Substitutions in a nanobody modelled against a Microgenomates nucleotidyltransferase

The target is a nucleotidyltransferase from the Microgenomates group.

Target sequence: MSRPKDPFVFIHHVSDAIDDVLKYSQDVKNLDELKNDPKTFDAIVRKLEIIGEAVNNLPQDFLQKYPDVDWTGPVGLRNVLTHEYFDLSLKIIWELIDKNLPVLKTQILKILEDEK

Starting nanobody, numbered sequentially like the target: EVQLQASGGGLVQAGGSLRLSCAASGRTFSRYAMAWFRQAPGKEREFVTAISSSGGRTSYTDSVKGRFTISRDNAKNTVYLEMNSLKPEDTAVYYCATLNFLLGSSDLWLALAQYWGQGTQVTVSS

Here is the predicted structure of the unmutated complex.
Amino acid sequence: MSRPKDPFVFIHHVSDAIDDVLKYSQDVKNLDELKNDPKTFDAIVRKLEIIGEAVNNLPQDFLQKYPDVDWTGPVGLRNVLTHEYFDLSLKIIWELIDKNLPVLKTQILKILEDEK
Amino acid sequence: EVQLQASGGGLVQAGGSLRLSCAASGRTFSRYAMAWFRQAPGKEREFVTAISSSGGRTSYTDSVKGRFTISRDNAKNTVYLEMNSLKPEDTAVYYCATLNFLLGSSDLWLALAQYWGQGTQVTVSS
């Protein structure tokens, strides 16, 4: 029927990428520091795109199995972030790091533990 | 890609009720947060309410809290907006949209909207 591709390959990709984002941002204290560090900004954006792509590759029945997880991940994030509004992009990234990604990481770790 | 069809608008007296629907077609409706925005004549489009992909989180702008309820049925690929105790100031074109994700602050959600439906007119007469 469906290819026997293990969805946990993509879940591990999400977990690893979240860890990288949190690591890259751990010394960034505010939006101004991120704005003045384009190398770190670009690295974070790249990892957020990896998260979105990995979630986009998850089978629909897998997503439905975990309805409490917010699978809205940053699909199409590059389209949002390449807009001419750089300050808006910084605010989006900051809120993802500050609020959304820690929650998603907790949910991902629970999935990995439950399916051990 | 997601295609959205909003419906259910109309004319209603103040204090009345209306139910809007937003039917989605295309790929993965269940992976998107969904939102309703509205635009009154001469005003900017503003956030009304949003719901997470699972339905577990909702958010409302202050002026509709307690009167409007957003819900979704992922099996039917549909989002609903139940509007009660309608006021003339609720008169607007209502738009449904997909959101890439919910943030803690709703002031960014217009920028996060990716796919939009056509609007449906709600007119509340005094």

All structures and effects on binding are computed rather than measured, and reflect how a prediction model judges the interface.

The first step examines L103V in the binder's CDR3, and the predicted call is essentially no change in binding. Neither leucine nor the shorter valine gives a reliable pose, so there are no contacts to compare. The starting design remains the incumbent, the best so far.

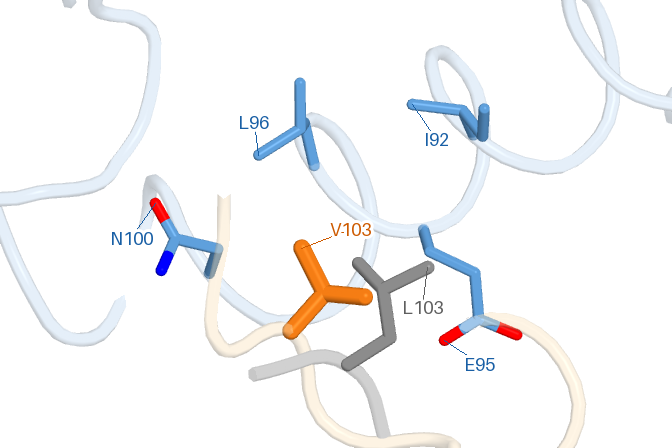
L103V near target Ile92, Glu95 and Leu96, with the old side chain gray, the new one orange and target residues blue. These views use one predicted model apiece and draw its polar contacts as dashes; the text goes by what most predictions agree on, which may be fewer bonds.

The S53W variant, altered in CDR2, is predicted to be a far stronger binder. Serine leaves the complex unresolved, whereas Trp53 rests against target Leu63 and Gln64 on a helix and Pro67, Trp71 and Thr72 in the following loop, and hydrogen-bonds to the Val69 backbone. The indole probably anchors the binder by combining a broad nonpolar face with a hydrogen-bond donor. This variant becomes the incumbent.

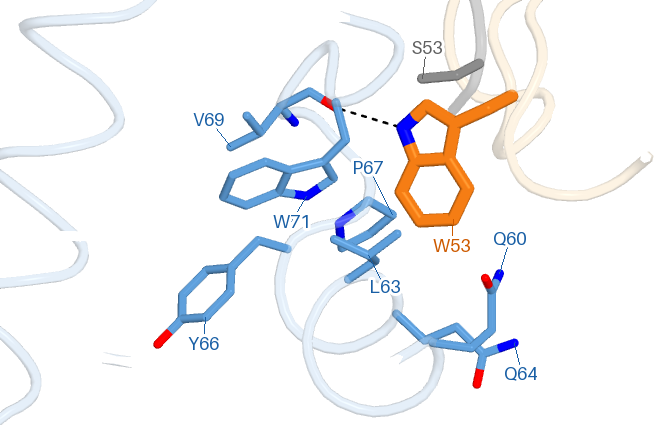
S53W with target Leu63, Gln64, Pro67, Val69 and Trp71.

With S30T/L108E, the binder is expected to hold the target far less firmly. In the incumbent, Ser30 of CDR1 hydrogen-bonds to target Gln60, and Leu108 of CDR3 lies against target Lys91 and Glu95. The variant has no dependable pose. A carboxylate beside Glu95 may be repelled, but the effect of threonine cannot be separated, and both are dropped.

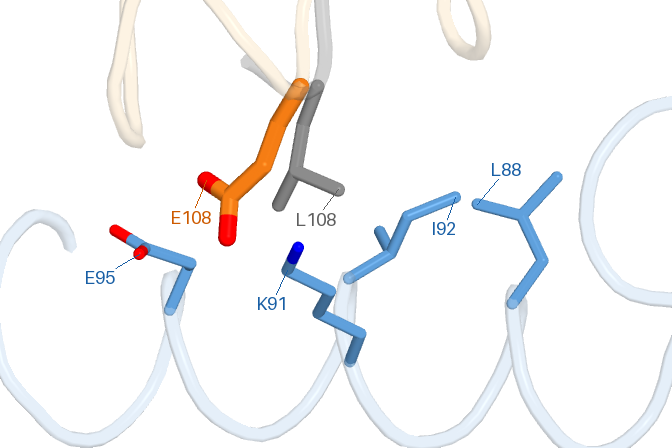
L108E, superposed on the incumbent's pose, with target Leu88, Lys91, Ile92 and Glu95.

Of the incumbent and the A33L/L108I variant, the better predicted binder is by far the incumbent. Ala33 in CDR1 only grazes target Thr72, and Leu108 meets Lys91 and Glu95; after substitution the binder cannot be placed reliably. Leucine may crowd position 33, or isoleucine's branching may fit poorly at 108.

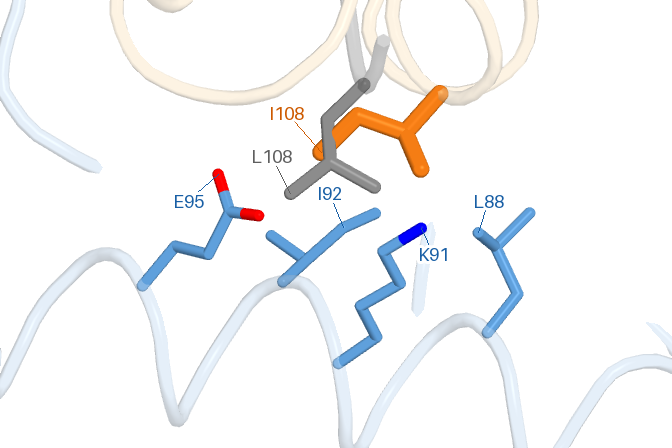
L108I with target Leu88, Lys91, Ile92 and Glu95.

Against the incumbent, S30L/A111V loses heavily on predicted affinity. Leucine lacks the hydroxyl with which Ser30 bonds to target Gln60, and valine adds bulk where Ala111 of CDR3 already meets target Leu88. Either could explain why the pose becomes uncertain, and neither is kept.

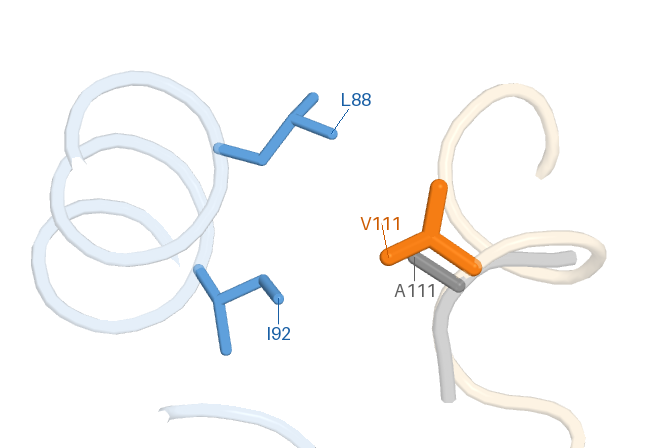
A111V with target Leu88 and Ile92.

The next step tests S106L in CDR3, with no clear predicted effect on binding. Neither side chain makes lasting contact with the target. Binder Arg31 gains a hydrogen bond to the target Val55 backbone without evident benefit, and the incumbent stands.

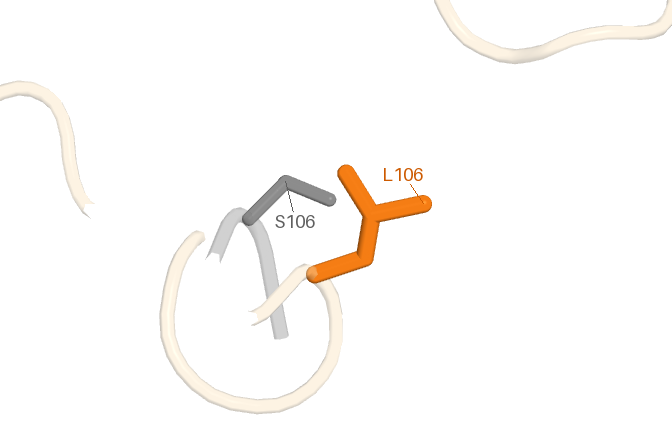
S106L, with no target residue close enough to draw.

The G104Y variant, also altered in CDR3, is modelled as the stronger binder. Glycine only brushes target Glu95, while Tyr104 bonds to it through the backbone and lies against target Lys99 and Asn100. Added contact with this helix may help, as may replacing a flexible glycine. The variant becomes the incumbent.

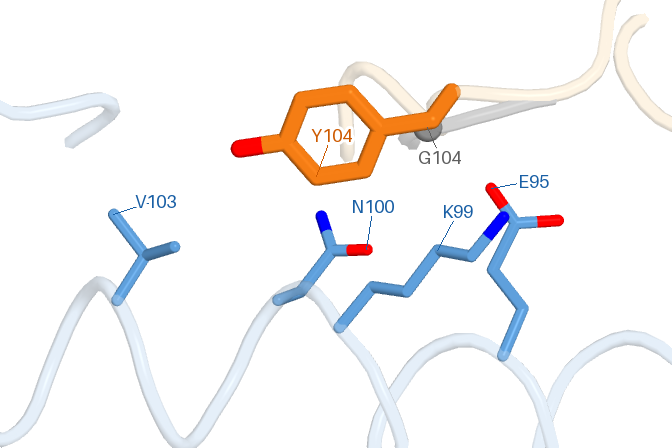
G104Y with target Glu95, Lys99, Asn100 and Val103.

With S54R in CDR2, the predicted hold on the target is much weaker. Ser54 both touches target Pro67 and hydrogen-bonds to its backbone. Arginine keeps the touch but loses the bond, and neighboring Trp53 loses target Gln64. A short hydroxyl side chain appears to suit this close approach better than a long, charged one, so serine stays.

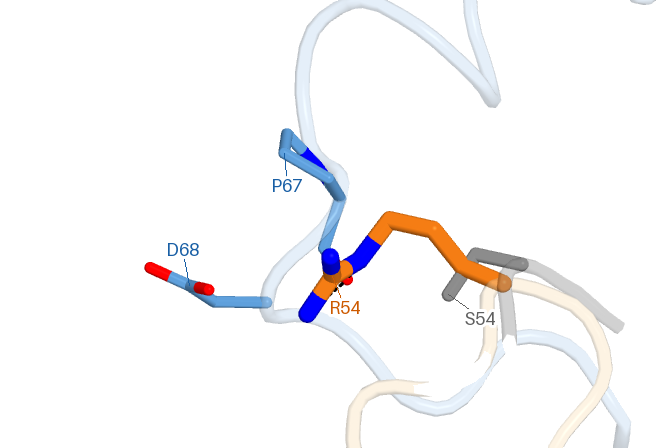
S54R with target Pro67 and Asp68.

Of the incumbent and Y104A, neither is clearly the better predicted binder. Alanine retains contact with target Lys99 but gives up Asn100 and the backbone bond to Glu95, and binder Arg57 loses its salt bridge to target Asp70. The tie suggests that the earlier gain owes more to replacing glycine than to the aromatic ring. The incumbent keeps Tyr104.

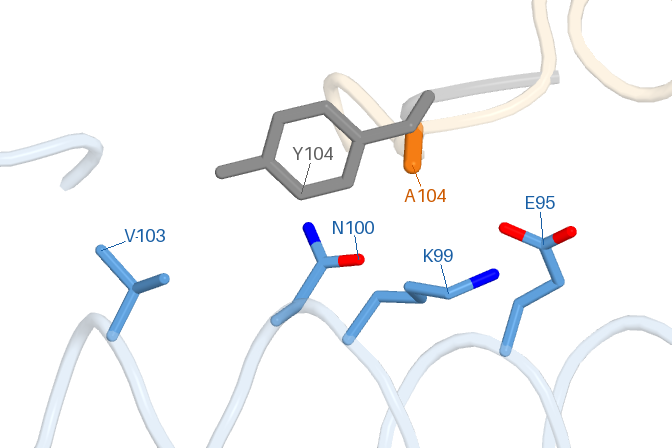
Y104A with target Glu95, Lys99 and Asn100.

Against the incumbent, which now carries Tyr104, S106L loses by a wide margin on predicted affinity and is discarded. Position 106 again has no stable target contact with either residue, but binder Leu103 comes away from target Leu96. The contacts do little to explain why a previously neutral substitution now costs so much.

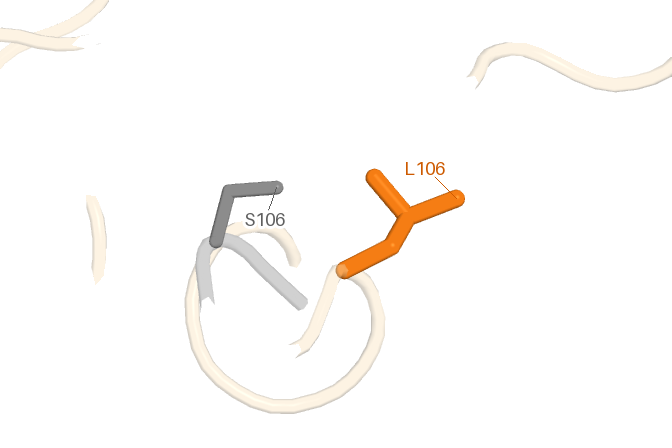
S106L in the Tyr104 background, with no target residue within drawing range.

The following step examines W53P, and the predicted call is reduced binding. Proline merely skims target Asp70 and Thr72, giving up tryptophan's broad packing and its bond to the Val69 backbone. A small ring with no donor presumably cannot do either job, and Trp53 is retained.

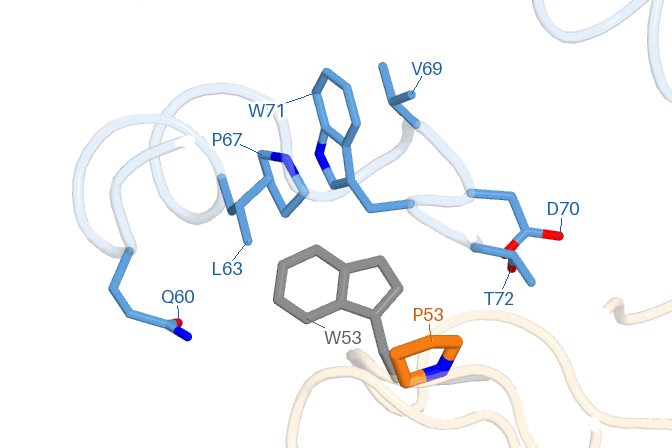
W53P with target Leu63, Pro67, Asp70, Trp71 and Thr72.

The S106L/W109Y variant is computed to be the stronger binder. Neither CDR3 position holds a persistent target contact before or after. Elsewhere, Tyr104 gains packing against target Glu95, while binder Phe101 and Leu103 lose target Pro74 and Leu96, respectively. Since S106L alone fares badly on the same incumbent, Tyr109 may help the loop accommodate Leu106, though W109Y is untested alone. Both enter the new incumbent.

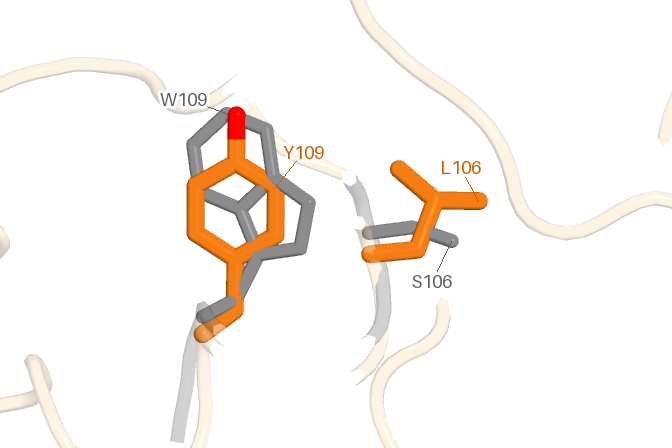
S106L/W109Y, with no target residue near enough to show.

With W53P/Q114S, the binder is predicted to grip the target less firmly. Pro53 rests only on target Thr72, forfeiting tryptophan's contacts, and the short Ser114 in CDR3 no longer reaches target Val80 as glutamine does. Tyr104 also loses its packing on Glu95. New contacts from binder Asn100 to Val80, and from Phe101 to Thr72 and Pro74, evidently do not compensate. The result agrees with W53P alone and leaves the effect of Q114S open; neither is adopted.

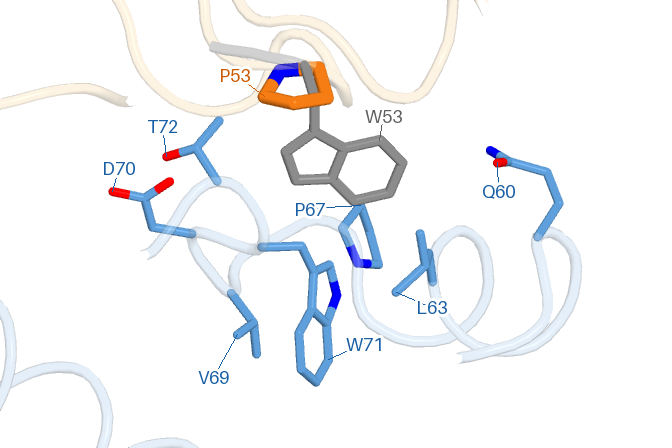
W53P with target Leu63, Pro67, Val69, Trp71 and Thr72.

Of the incumbent and L108K, the better binder in the model is the incumbent. Lysine preserves leucine's contacts with target Lys91 and Ile92 and adds a salt bridge to Glu95, but Tyr104 loses its packing on that glutamate. The new charge may be costly to shield from water beside Lys91, or may disturb the existing arrangement around Glu95.

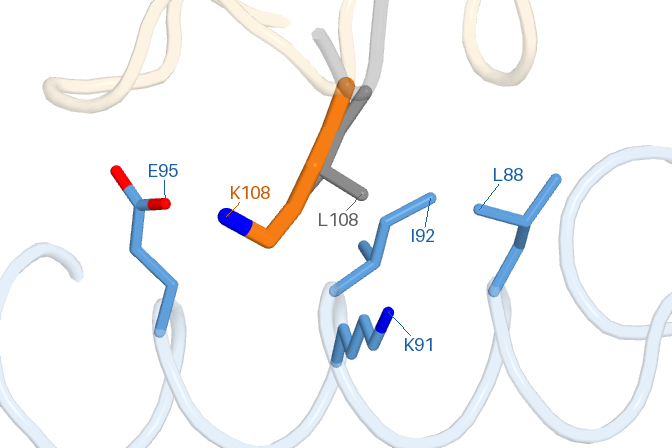
L108K with target Lys91, Ile92 and Glu95.

Against the incumbent, S52F/W53Y falls far behind on predicted affinity. In CDR2, Phe52 presses on target Val69 and Asp70, where serine has only a glancing contact with Asp70, but Tyr53 keeps just Trp71 of tryptophan's partners. Binder Leu112 gains target Val80, while Arg31 loses its bond to the Asn56 backbone and Tyr104 its packing on Glu95. Tyrosine may be a poor stand-in for the indole, or phenylalanine may displace it. Both are dropped.

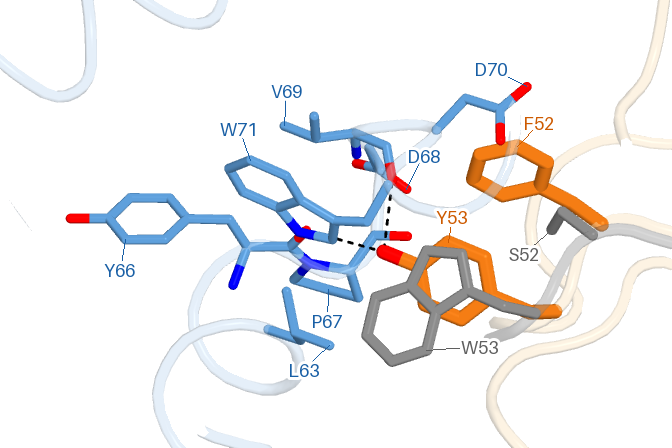
S52F/W53Y with target Leu63, Pro67, Val69, Asp70 and Trp71.

A further step tests N100K/L112R in CDR3, and the predicted call is sharply reduced binding. In the incumbent, binder Asn100 shares a backbone-to-backbone hydrogen bond with target Gly73 and also bonds to the Pro74 backbone, while Leu112 lightly touches Val80. The variant yields no trustworthy pose. Two long, positive side chains may suit this largely nonpolar patch poorly, but their effects are not separable, and the incumbent stands.

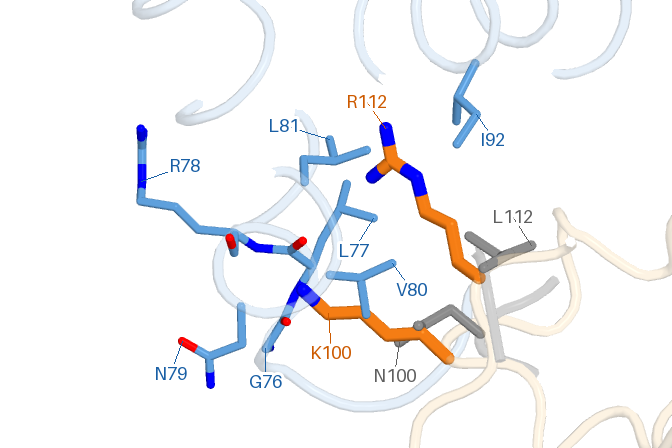
N100K/L112R, superposed on the incumbent's pose, with target Leu77, Arg78, Val80 and Ile92.

The best design overall carries S53W/G104Y/S106L/W109Y. It is predicted to bind far better than the start, with moderate confidence in the modelled interface.

Final sequence: EVQLQASGGGLVQAGGSLRLSCAASGRTFSRYAMAWFRQAPGKEREFVTAISWSGGRTSYTDSVKGRFTISRDNAKNTVYLEMNSLKPEDTAVYYCATLNFLLYSLDLYLALAQYWGQGTQVTVSS

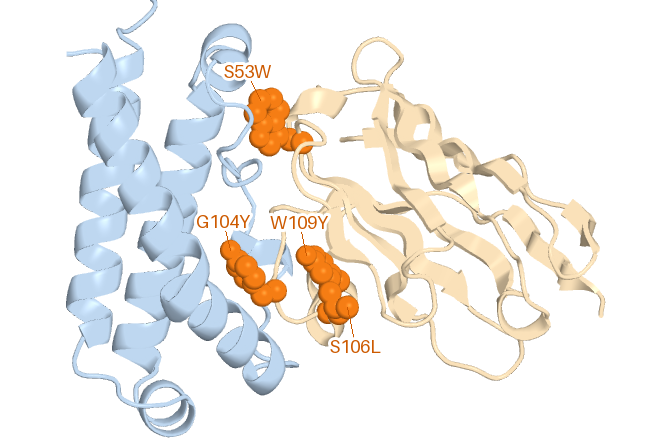
The final complex, with the target pale blue, the binder pale orange and side chains differing from the start as orange spheres.

The predictions favor, above all, tryptophan at binder position 53, covering the target surface from Leu63 to Trp71 and bonding to the Val69 backbone. Beside it they favor a small hydrogen-bonding residue, Ser54, at target Pro67. Other polar contacts in the model run from binder Ser30 and Arg31 to target Gln60, from Arg31 to nearby target backbone, and from Arg57 to Asp70.

In CDR3, binder Asn100 bonds to the target backbone at Gly73 and Pro74, and Phe101 covers the nonpolar Leu77, Ile92 and Leu96. Binder residues 103 to 105 gather around target Glu95, with tyrosine or alanine preferred to glycine at 104. Leucine is favored at 108, against target Lys91 and Ile92, while Ala111 meets Leu88 and Gln114 meets Val80. Several of these positions are never varied alone, so their requirements are tentative.

The predictions argue against proline at 53, arginine at 54, lysine at 108 despite its salt bridge, and, once Tyr104 is present, Leu106 without Tyr109. Added bulk at 30, 33, 52 or 111 and positive charge at 100 or 112 also warrant caution, though that evidence comes only from paired substitutions.